# Exploring an antibody interface with a TusC homolog

The target was the protein TusC homolog from Pseudomonas aeruginosa.

Target sequence: MSQSLLIISRQSPWSGPSAREALDIALAGGAFDLPVGMLFLDDGAFQLAPGQHPAHLQQKDLQANLQALPMFGVDDLYVSARSLRERGLAEERLALAVEVLDDQALRDLLQRYDQVITL

Starting antibody Fv, numbered sequentially along each chain: VH: EVQLVQSGAEVKKPGESLKISCKGSGYTFTSTKIGWVRQMPGKGLEWMGIINPPIGKTRYSPSFQGQVTISADKSITTAYLQWSSLKASDTAMYYCARPYIDYYLGYWGQGTLVTVSS VL: DIVMTQTPLSSPVTLGQPASISCRSSQSLVRYNGVTFLSWLQQRPGQPPRLLIYDVSNRFSGVPDRFSGSGAGTDFTLKISRVEAEDVGVYYCMQDLNKTITFGGGTKVEIK

The two are predicted to dock like this:
Amino acid sequence: MSQSLLIISRQSPWSGPSAREALDIALAGGAFDLPVGMLFLDDGAFQLAPGQHPAHLQQKDLQANLQALPMFGVDDLYVSARSLRERGLAEERLALAVEVLDDQALRDLLQRYDQVITL
Amino acid sequence: EVQLVQSGAEVKKPGESLKISCKGSGYTFTSTKIGWVRQMPGKGLEWMGIINPPIGKTRYSPSFQGQVTISADKSITTAYLQWSSLKASDTAMYYCARPYIDYYLGYWGQGTLVTVSS
Amino acid sequence: DIVMTQTPLSSPVTLGQPASISCRSSQSLVRYNGVTFLSWLQQRPGQPPRLLIYDVSNRFSGVPDRFSGSGAGTDFTLKISRVEAEDVGVYYCMQDLNKTITFGGGTKVEIK
Repeated sequence: MSQSLLIISRQSPWSGPSAREALDIALAGGAFDLPVGMLFLDDGAFQLAPGQHPAHLQQKDLQANLQALPMFGVDDLYVSARSLRERGLAEERLALAVEVLDDQALRDLLQRYDQVITL
Repeated sequence: EVQLVQSGAEVKKPGESLKISCKGSGYTFTSTKIGWVRQMPGKGLEWMGIINPPIGKTRYSPSFQGQVTISADKSITTAYLQWSSLKASDTAMYYCARPYIDYYLGYWGQGTLVTVSS
Repeated sequence: DIVMTQTPLSSPVTLGQPASISCRSSQSLVRYNGVTFLSWLQQRPGQPPRLLIYDVSNRFSGVPDRFSGSGAGTDFTLKISRVEAEDVGVYYCMQDLNKTITFGGGTKVEIK
């Protein structure tokens, strides 16, 4: 029985390598059919901004690679509703199909994974 | 508010095809996975499988793999359950259900009664 | 598949009295992190099922506190502290370990 892994991605596309590193770990996990989920939290929510949003003017490759997640078997994807609201990001206009979670759902999600890593 | 609305009751003959639907509604385009559950008359609940409608990825219960087709319309949050050739034993109530955080079946449709008789 | 066995099959109860429903799994429902993947559903007559309890003991939104869940390992219990008329229906335990779902056979609660 494979251990499940939740990857929490907390950094904006422009604040260093963490967003790309989280993505690379998720894609590798998916490629090996490991049970991997991904949660976008805090500034990580900017990774899900629509293509015309200023957040993506400098990081086009990241957003394209994020959209590949489901094709590599990583389709358990989540975002914090609070993180979206605090950043002015509309839930209905996100660039990636994710489940939007309130704080209680986030707490429950964290309990459902065997391991959680934060980048 | 999240709602799951299913298509109406169906009366069919053995050998006919059928496609029933479950439409999720709410305020967001965000991904909402939809699962299917069978309940034969007077019997308990049976898990059939689940789909992620935006990407069309499905997972079937082993008991239903190859027996039905679960599909989705990627332009709306609608899942479908299809039979290419119905049997009398397919007579049942079919529910769609949305998991809470990809597990628990927290939200349920009203059900679609399918009756297959000669 | 993980087999879920419920007892009793039928539980006639006097209004205002407690009801207790047992569920046994064919294997442990605990993951490495200690979480136990056991839920309870209620199906009132003529209605779809609804989620009552998840992860053994957590009440889902809108569920009255007269419903409680307990258990460990492979043995689980749903209790209704004081049965009301609206509690008539069939109760199912459910496991979702590894995203593979199986249900118990159901327990009918009815007023005698």

All structures and outcomes here were computed, and none has been confirmed by experiment.

## 1. Heavy F29→N, P99→A and Y100→L

With heavy F29→N, P99→A and Y100→L, the antibody was predicted to bind far more weakly than the start, which remained the working design. Heavy Y100, in CDR-H3, had rested against target A105 and D108 and hydrogen-bonded to D108, while the other two positions had little or no contact. Losing the tyrosine is a plausible cause, but the variant had no reliable pose to check.

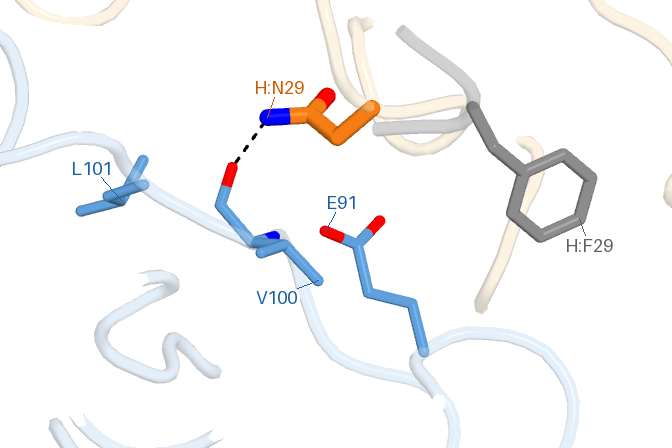
Heavy F29→N near target E91, V100 and L101, with the old binder overlaid on the new pose (old side chain gray, new orange, target blue). Here and below, any dashes link polar atoms that lie close in one sampled model; only those that persist from model to model count as bonds in the text.

## 2. Heavy I101→D, light Y32→W and N98→R

Combining heavy I101→D with light Y32→W and N98→R made predicted binding far weaker. Heavy I101 had nestled against target A105, D108 and L109, while the light residues engaged the target's N-terminal region. An aspartate would bring negative charge beside target D108, although the uncertain pose left the cause unresolved.

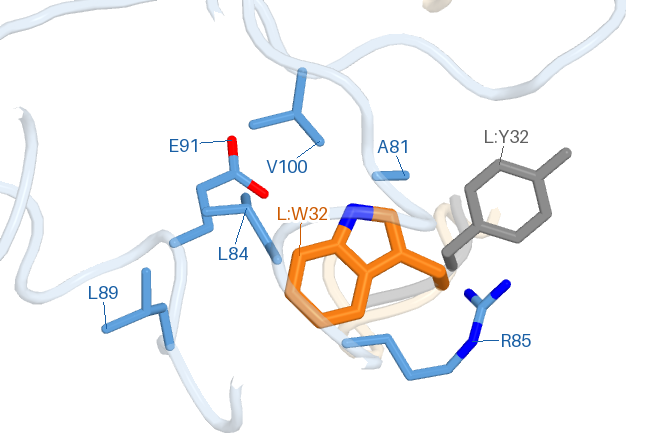
Light Y32→W with target A81, L84, R85 and L89, the old binder overlaid on the new pose.

## 3. Heavy Y103→W and light K99→R

Heavy Y103→W with light K99→R left predicted binding about the same, and neither was kept. The arginine preserved the salt bridge to target D76 and reached P35, whereas the tryptophan only grazed target R112, which the tyrosine had leaned on. Small gains and losses may have cancelled.

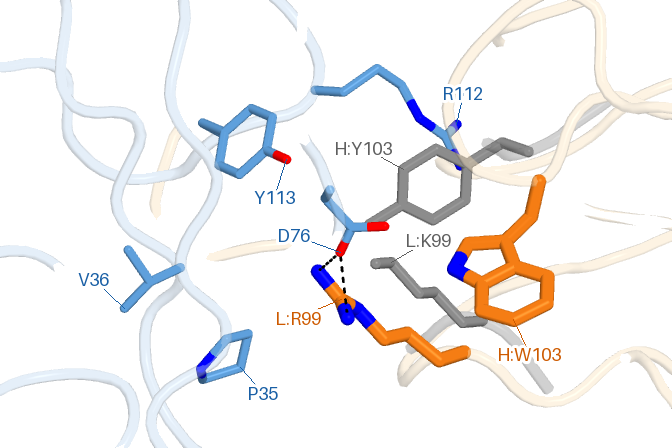
Light K99→R and heavy Y103→W with target P35, D76 and R112.

## 4. Heavy K57→T, light Y32→Q and V35→F

The variant carrying heavy K57→T, light Y32→Q and light V35→F was predicted to bind more weakly. Light Y32 had hydrogen-bonded with target M1 and D114, but glutamine bonded only to Q3. Light F35 added contact with target R112, and heavy position 57 stayed peripheral. Elsewhere, heavy Y100 lost its hold on target D108, which may have contributed.

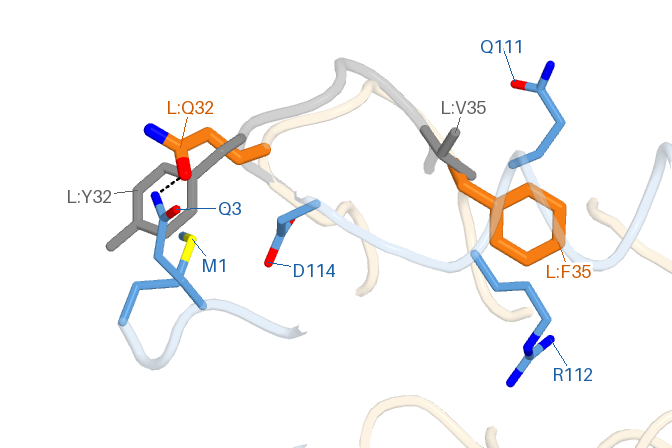
Light Y32→Q and V35→F with target M1, Q3, Q111, R112 and D114.

## 5. Heavy Y100→L and light D55→Y

Pairing heavy Y100→L with light D55→Y gave much weaker predicted binding and no dependable pose. Leucine cannot supply the tyrosine's hydrogen bond to target D108, and tyrosine cannot replace light D55's salt bridge to target R112. Either loss could have mattered.

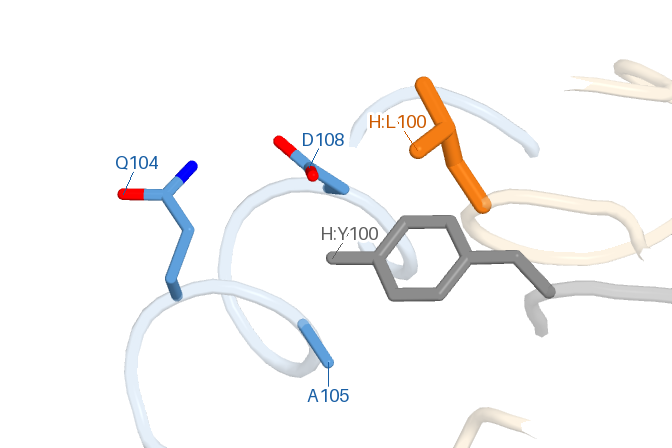
Heavy Y100→L with target Q104, A105 and D108.

## 6. Heavy T28→K and Y100→M, light Y32→Q

After heavy T28→K, heavy Y100→M and light Y32→Q, the antibody was expected to bind more weakly. Heavy T28 had only brushed target E91, so the removal of two well-connected tyrosines seems the likelier explanation. The new pose was too uncertain to confirm this.

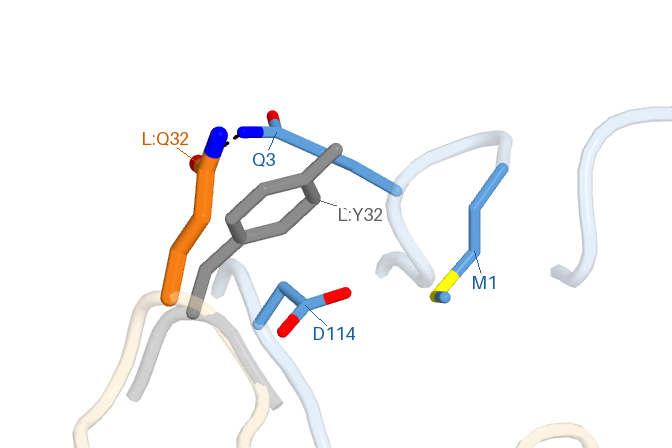
Light Y32→Q with target M1, Q3 and D114.

## 7. Heavy T32→H and K33→R, light Y32→P

Heavy T32→H, heavy K33→R and light Y32→P produced a variant predicted to bind more tightly, and it became the working design. In CDR-H1, lysine had formed a salt bridge with target D76. Arginine kept it, added one to E99 and hydrogen-bonded to the backbone of D75, its broad charged tip apparently suiting this acidic patch.

Heavy H32 only skimmed target E99 and V100, while light P32 lay against target D114 without the tyrosine's hydrogen bonds. No mutation was isolated, so the gain belongs to the set.

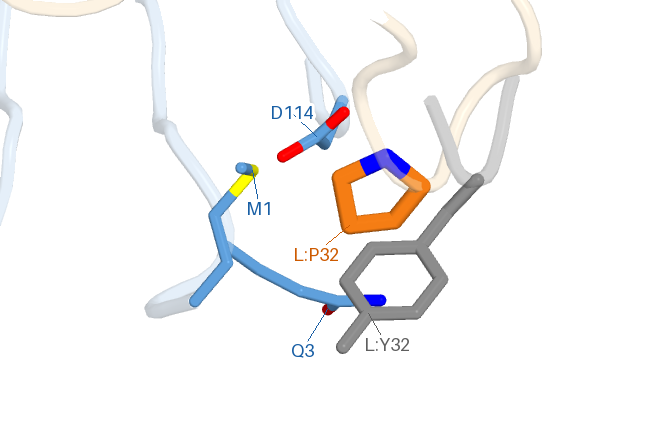
Light Y32→P with target M1, Q3 and D114.

## 8. Heavy H32→K and D102→R

Predicted binding weakened with heavy H32→K and D102→R, and both were dropped. The lysine gained a salt bridge to target E99. The arginine reached target L109 and Y113, but gave up the aspartate's hydrogen bond to Y78 and salt bridge to R112. Placing a positive charge near target R112 may have outweighed the new contacts.

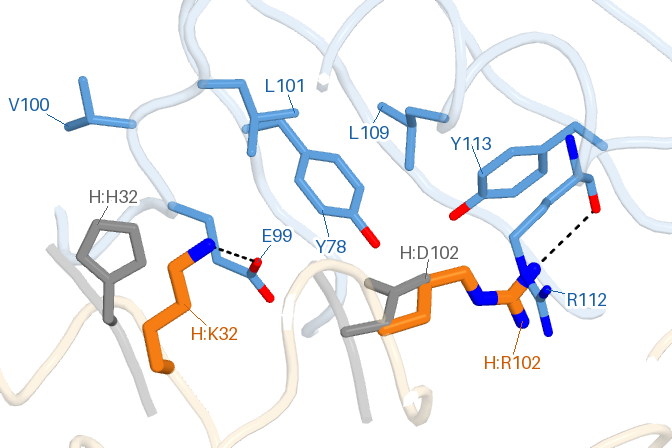
Heavy D102→R and H32→K with target Y78, E99, L109, R112 and Y113.

## 9. Heavy D102→Q and Y104→I

With heavy D102→Q and Y104→I, the antibody was predicted to bind far more tightly, and both mutations joined the working design. Although the aspartate had paired with target R112, it also sat close to the like charges of D76 and E99. Neutral glutamine hydrogen-bonded to target Y78, R112 and Y113 and touched L109.

Heavy I104 stayed against target R112 while losing the tyrosine's hydrogen bond. Relief of repulsion at position 102 is a reasonable inference, but the isoleucine's share is unknown.

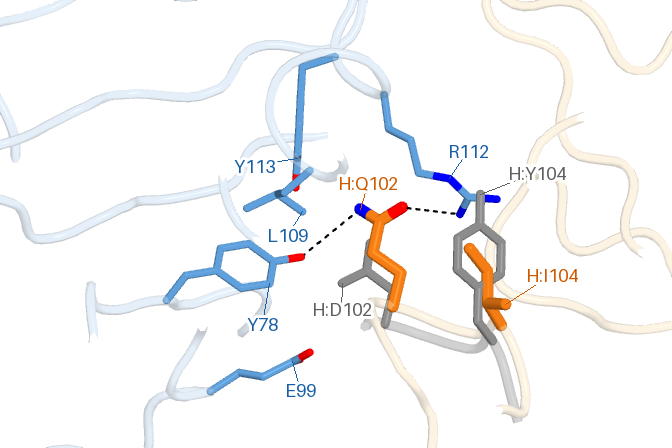
Heavy D102→Q and Y104→I with target Y78, E99, L109, R112 and Y113.

## 10. Heavy I55→D

On its own, heavy I55→D made predicted binding slightly tighter and was carried forward. This CDR-H2 residue traded contact with target P70 for A97. Elsewhere, heavy S31 gained a hydrogen bond to target E91, while heavy K57 lost a salt bridge to D75 and heavy Q102 its bond to Y113. These mixed changes do not clearly explain the small gain.

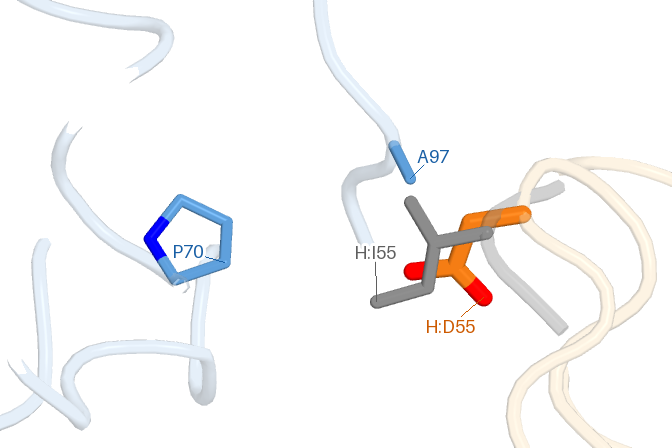
Heavy I55→D with target P70 and A97.

## 11. Heavy Q102→L and light R31→Q

A variant with heavy Q102→L and light R31→Q was predicted to bind more weakly than the working design. Leucine still fitted against target Y78 and L109, but lacked the side-chain hydrogen bonds to Y78 and R112. Light Q31 lost the arginine's salt bridge to target D114 and its hydrogen bond to the S2 backbone. The cost could have come from either site.

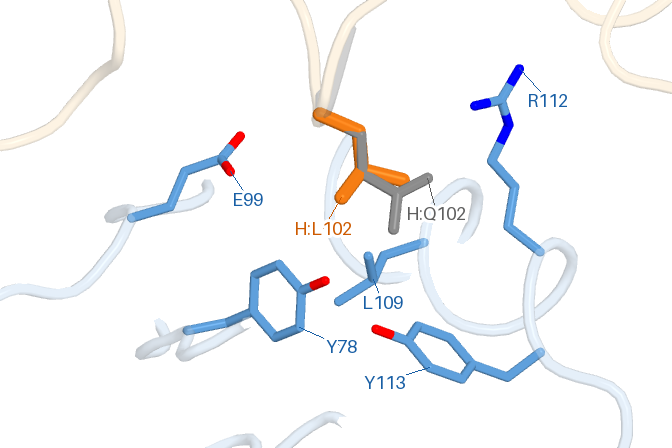
Heavy Q102→L with target Y78, E99, L109 and R112.

## 12. Heavy R33→K and Q102→G, light V35→N

Together, heavy R33→K, heavy Q102→G and light V35→N scarcely changed predicted binding, so the working design stood. Heavy position 33 lost its salt bridges, and glycine made only glancing contact with target E99 and R112. New interactions may have compensated: light N35 hydrogen-bonded to the target Q111 backbone, and heavy K57 paired again with target D75. Glutamine's hydrogen bonds were evidently dispensable in this combination.

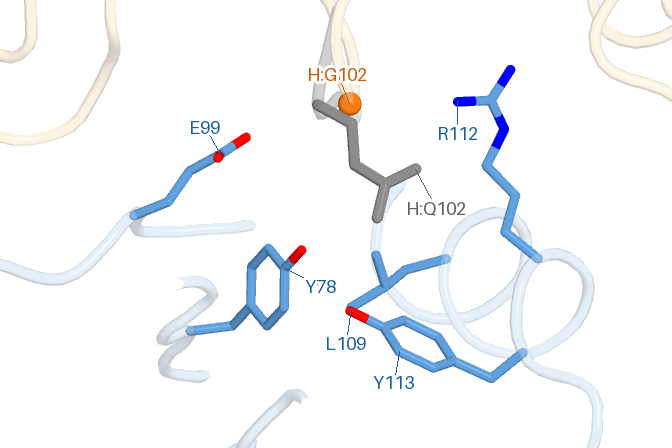
Heavy Q102→G with target Y78, E99, L109 and R112.

## 13. Heavy Q102→E

The heavy Q102→E variant was predicted to bind about as tightly as the working design and was not adopted. Glutamate kept the hydrogen bond to target Y78 and formed a salt bridge with R112. Negative charge was therefore tolerated here, suggesting that any penalty for aspartate came from where its shorter side chain held that charge.

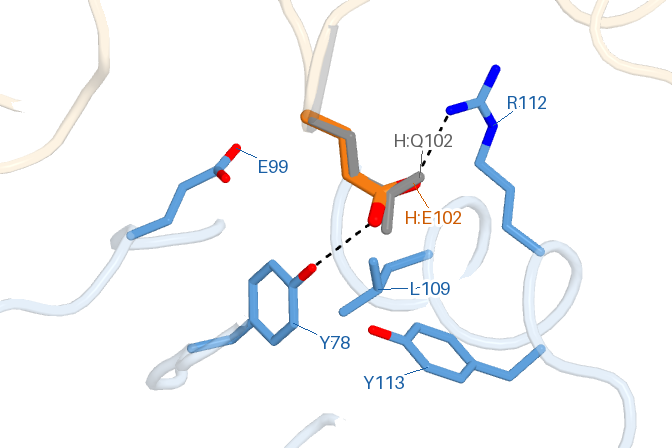
Heavy Q102→E with target Y78, E99, L109 and R112.

## 14. Light F37→Q

Light F37→Q made no appreciable difference to predicted binding and was left out. Glutamine lay against target R112 as phenylalanine had, so this CDR-L1 contact did not seem to need an aromatic ring.

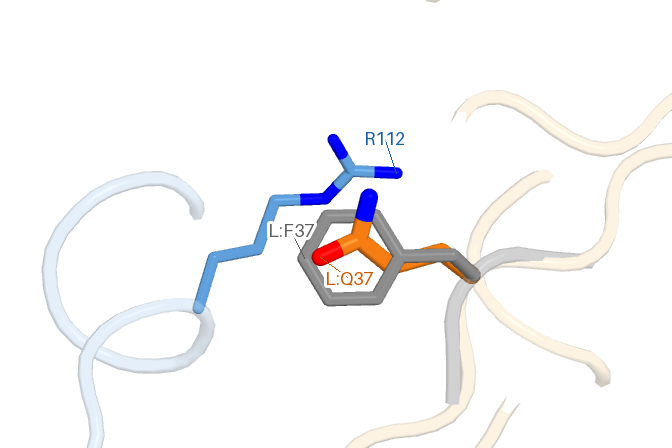
Light F37→Q with target R112.

## 15. Light V35→S

With light V35→S, predicted binding held steady, and valine was retained. The smaller serine largely withdrew from target Q111 and R112. Either that packing contributed little, or gains elsewhere, including heavy K57's salt bridge to target D75, offset it.

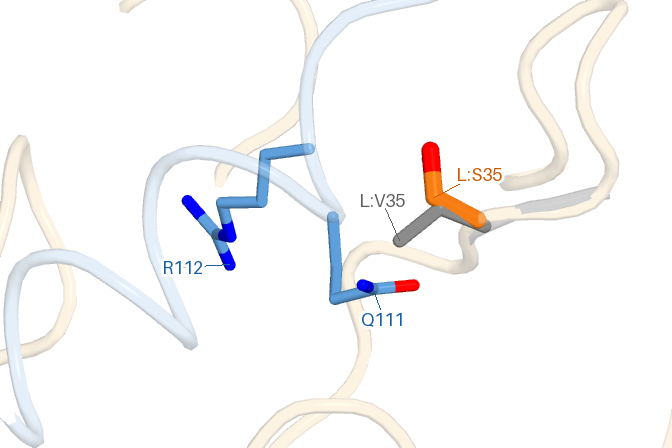
Light V35→S with target Q111 and R112.

## The final design and what the target favors

Variant 10 was the best overall and was predicted to bind far more tightly than the start, with a confidently modelled interface. It carried heavy T32→H, K33→R, I55→D, D102→Q and Y104→I, plus light Y32→P.

Final sequence: VH: EVQLVQSGAEVKKPGESLKISCKGSGYTFTSHRIGWVRQMPGKGLEWMGIINPPDGKTRYSPSFQGQVTISADKSITTAYLQWSSLKASDTAMYYCARPYIQYILGYWGQGTLVTVSS VL: DIVMTQTPLSSPVTLGQPASISCRSSQSLVRPNGVTFLSWLQQRPGQPPRLLIYDVSNRFSGVPDRFSGSGAGTDFTLKISRVEAEDVGVYYCMQDLNKTITFGGGTKVEIK

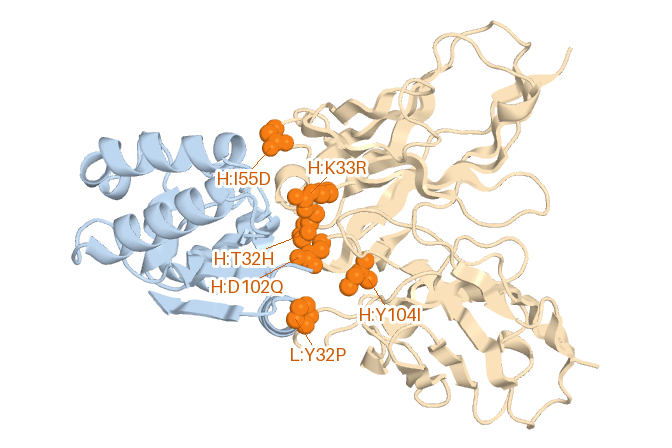
The final complex, with the target pale blue, the binder pale orange and side chains that differ from the start as orange spheres.

The predictions favor a CDR-H3 that fits against the target helix bearing A105, D108, L109 and R112, with tyrosine at heavy 100 and a hydrophobic residue such as isoleucine at 101. Heavy 102 suits glutamine or glutamate, both long enough to bond with target Y78 and R112, accompanied by isoleucine at 104.

Around that core, the models favor complementary charges: heavy R33 and light K99 at the acidic patch around target D76, light R31 at target D114, and light D55 and D96 at target R112. Light 35 and 37 tolerate polar replacements, and light 32 accommodates proline.

The predictions argue against aspartate or arginine at heavy 102, and against giving up heavy Y100, heavy I101, light R31 or light D55. Each of those cautions rests on variants with several mutations, so the contribution of any one position remains an inference.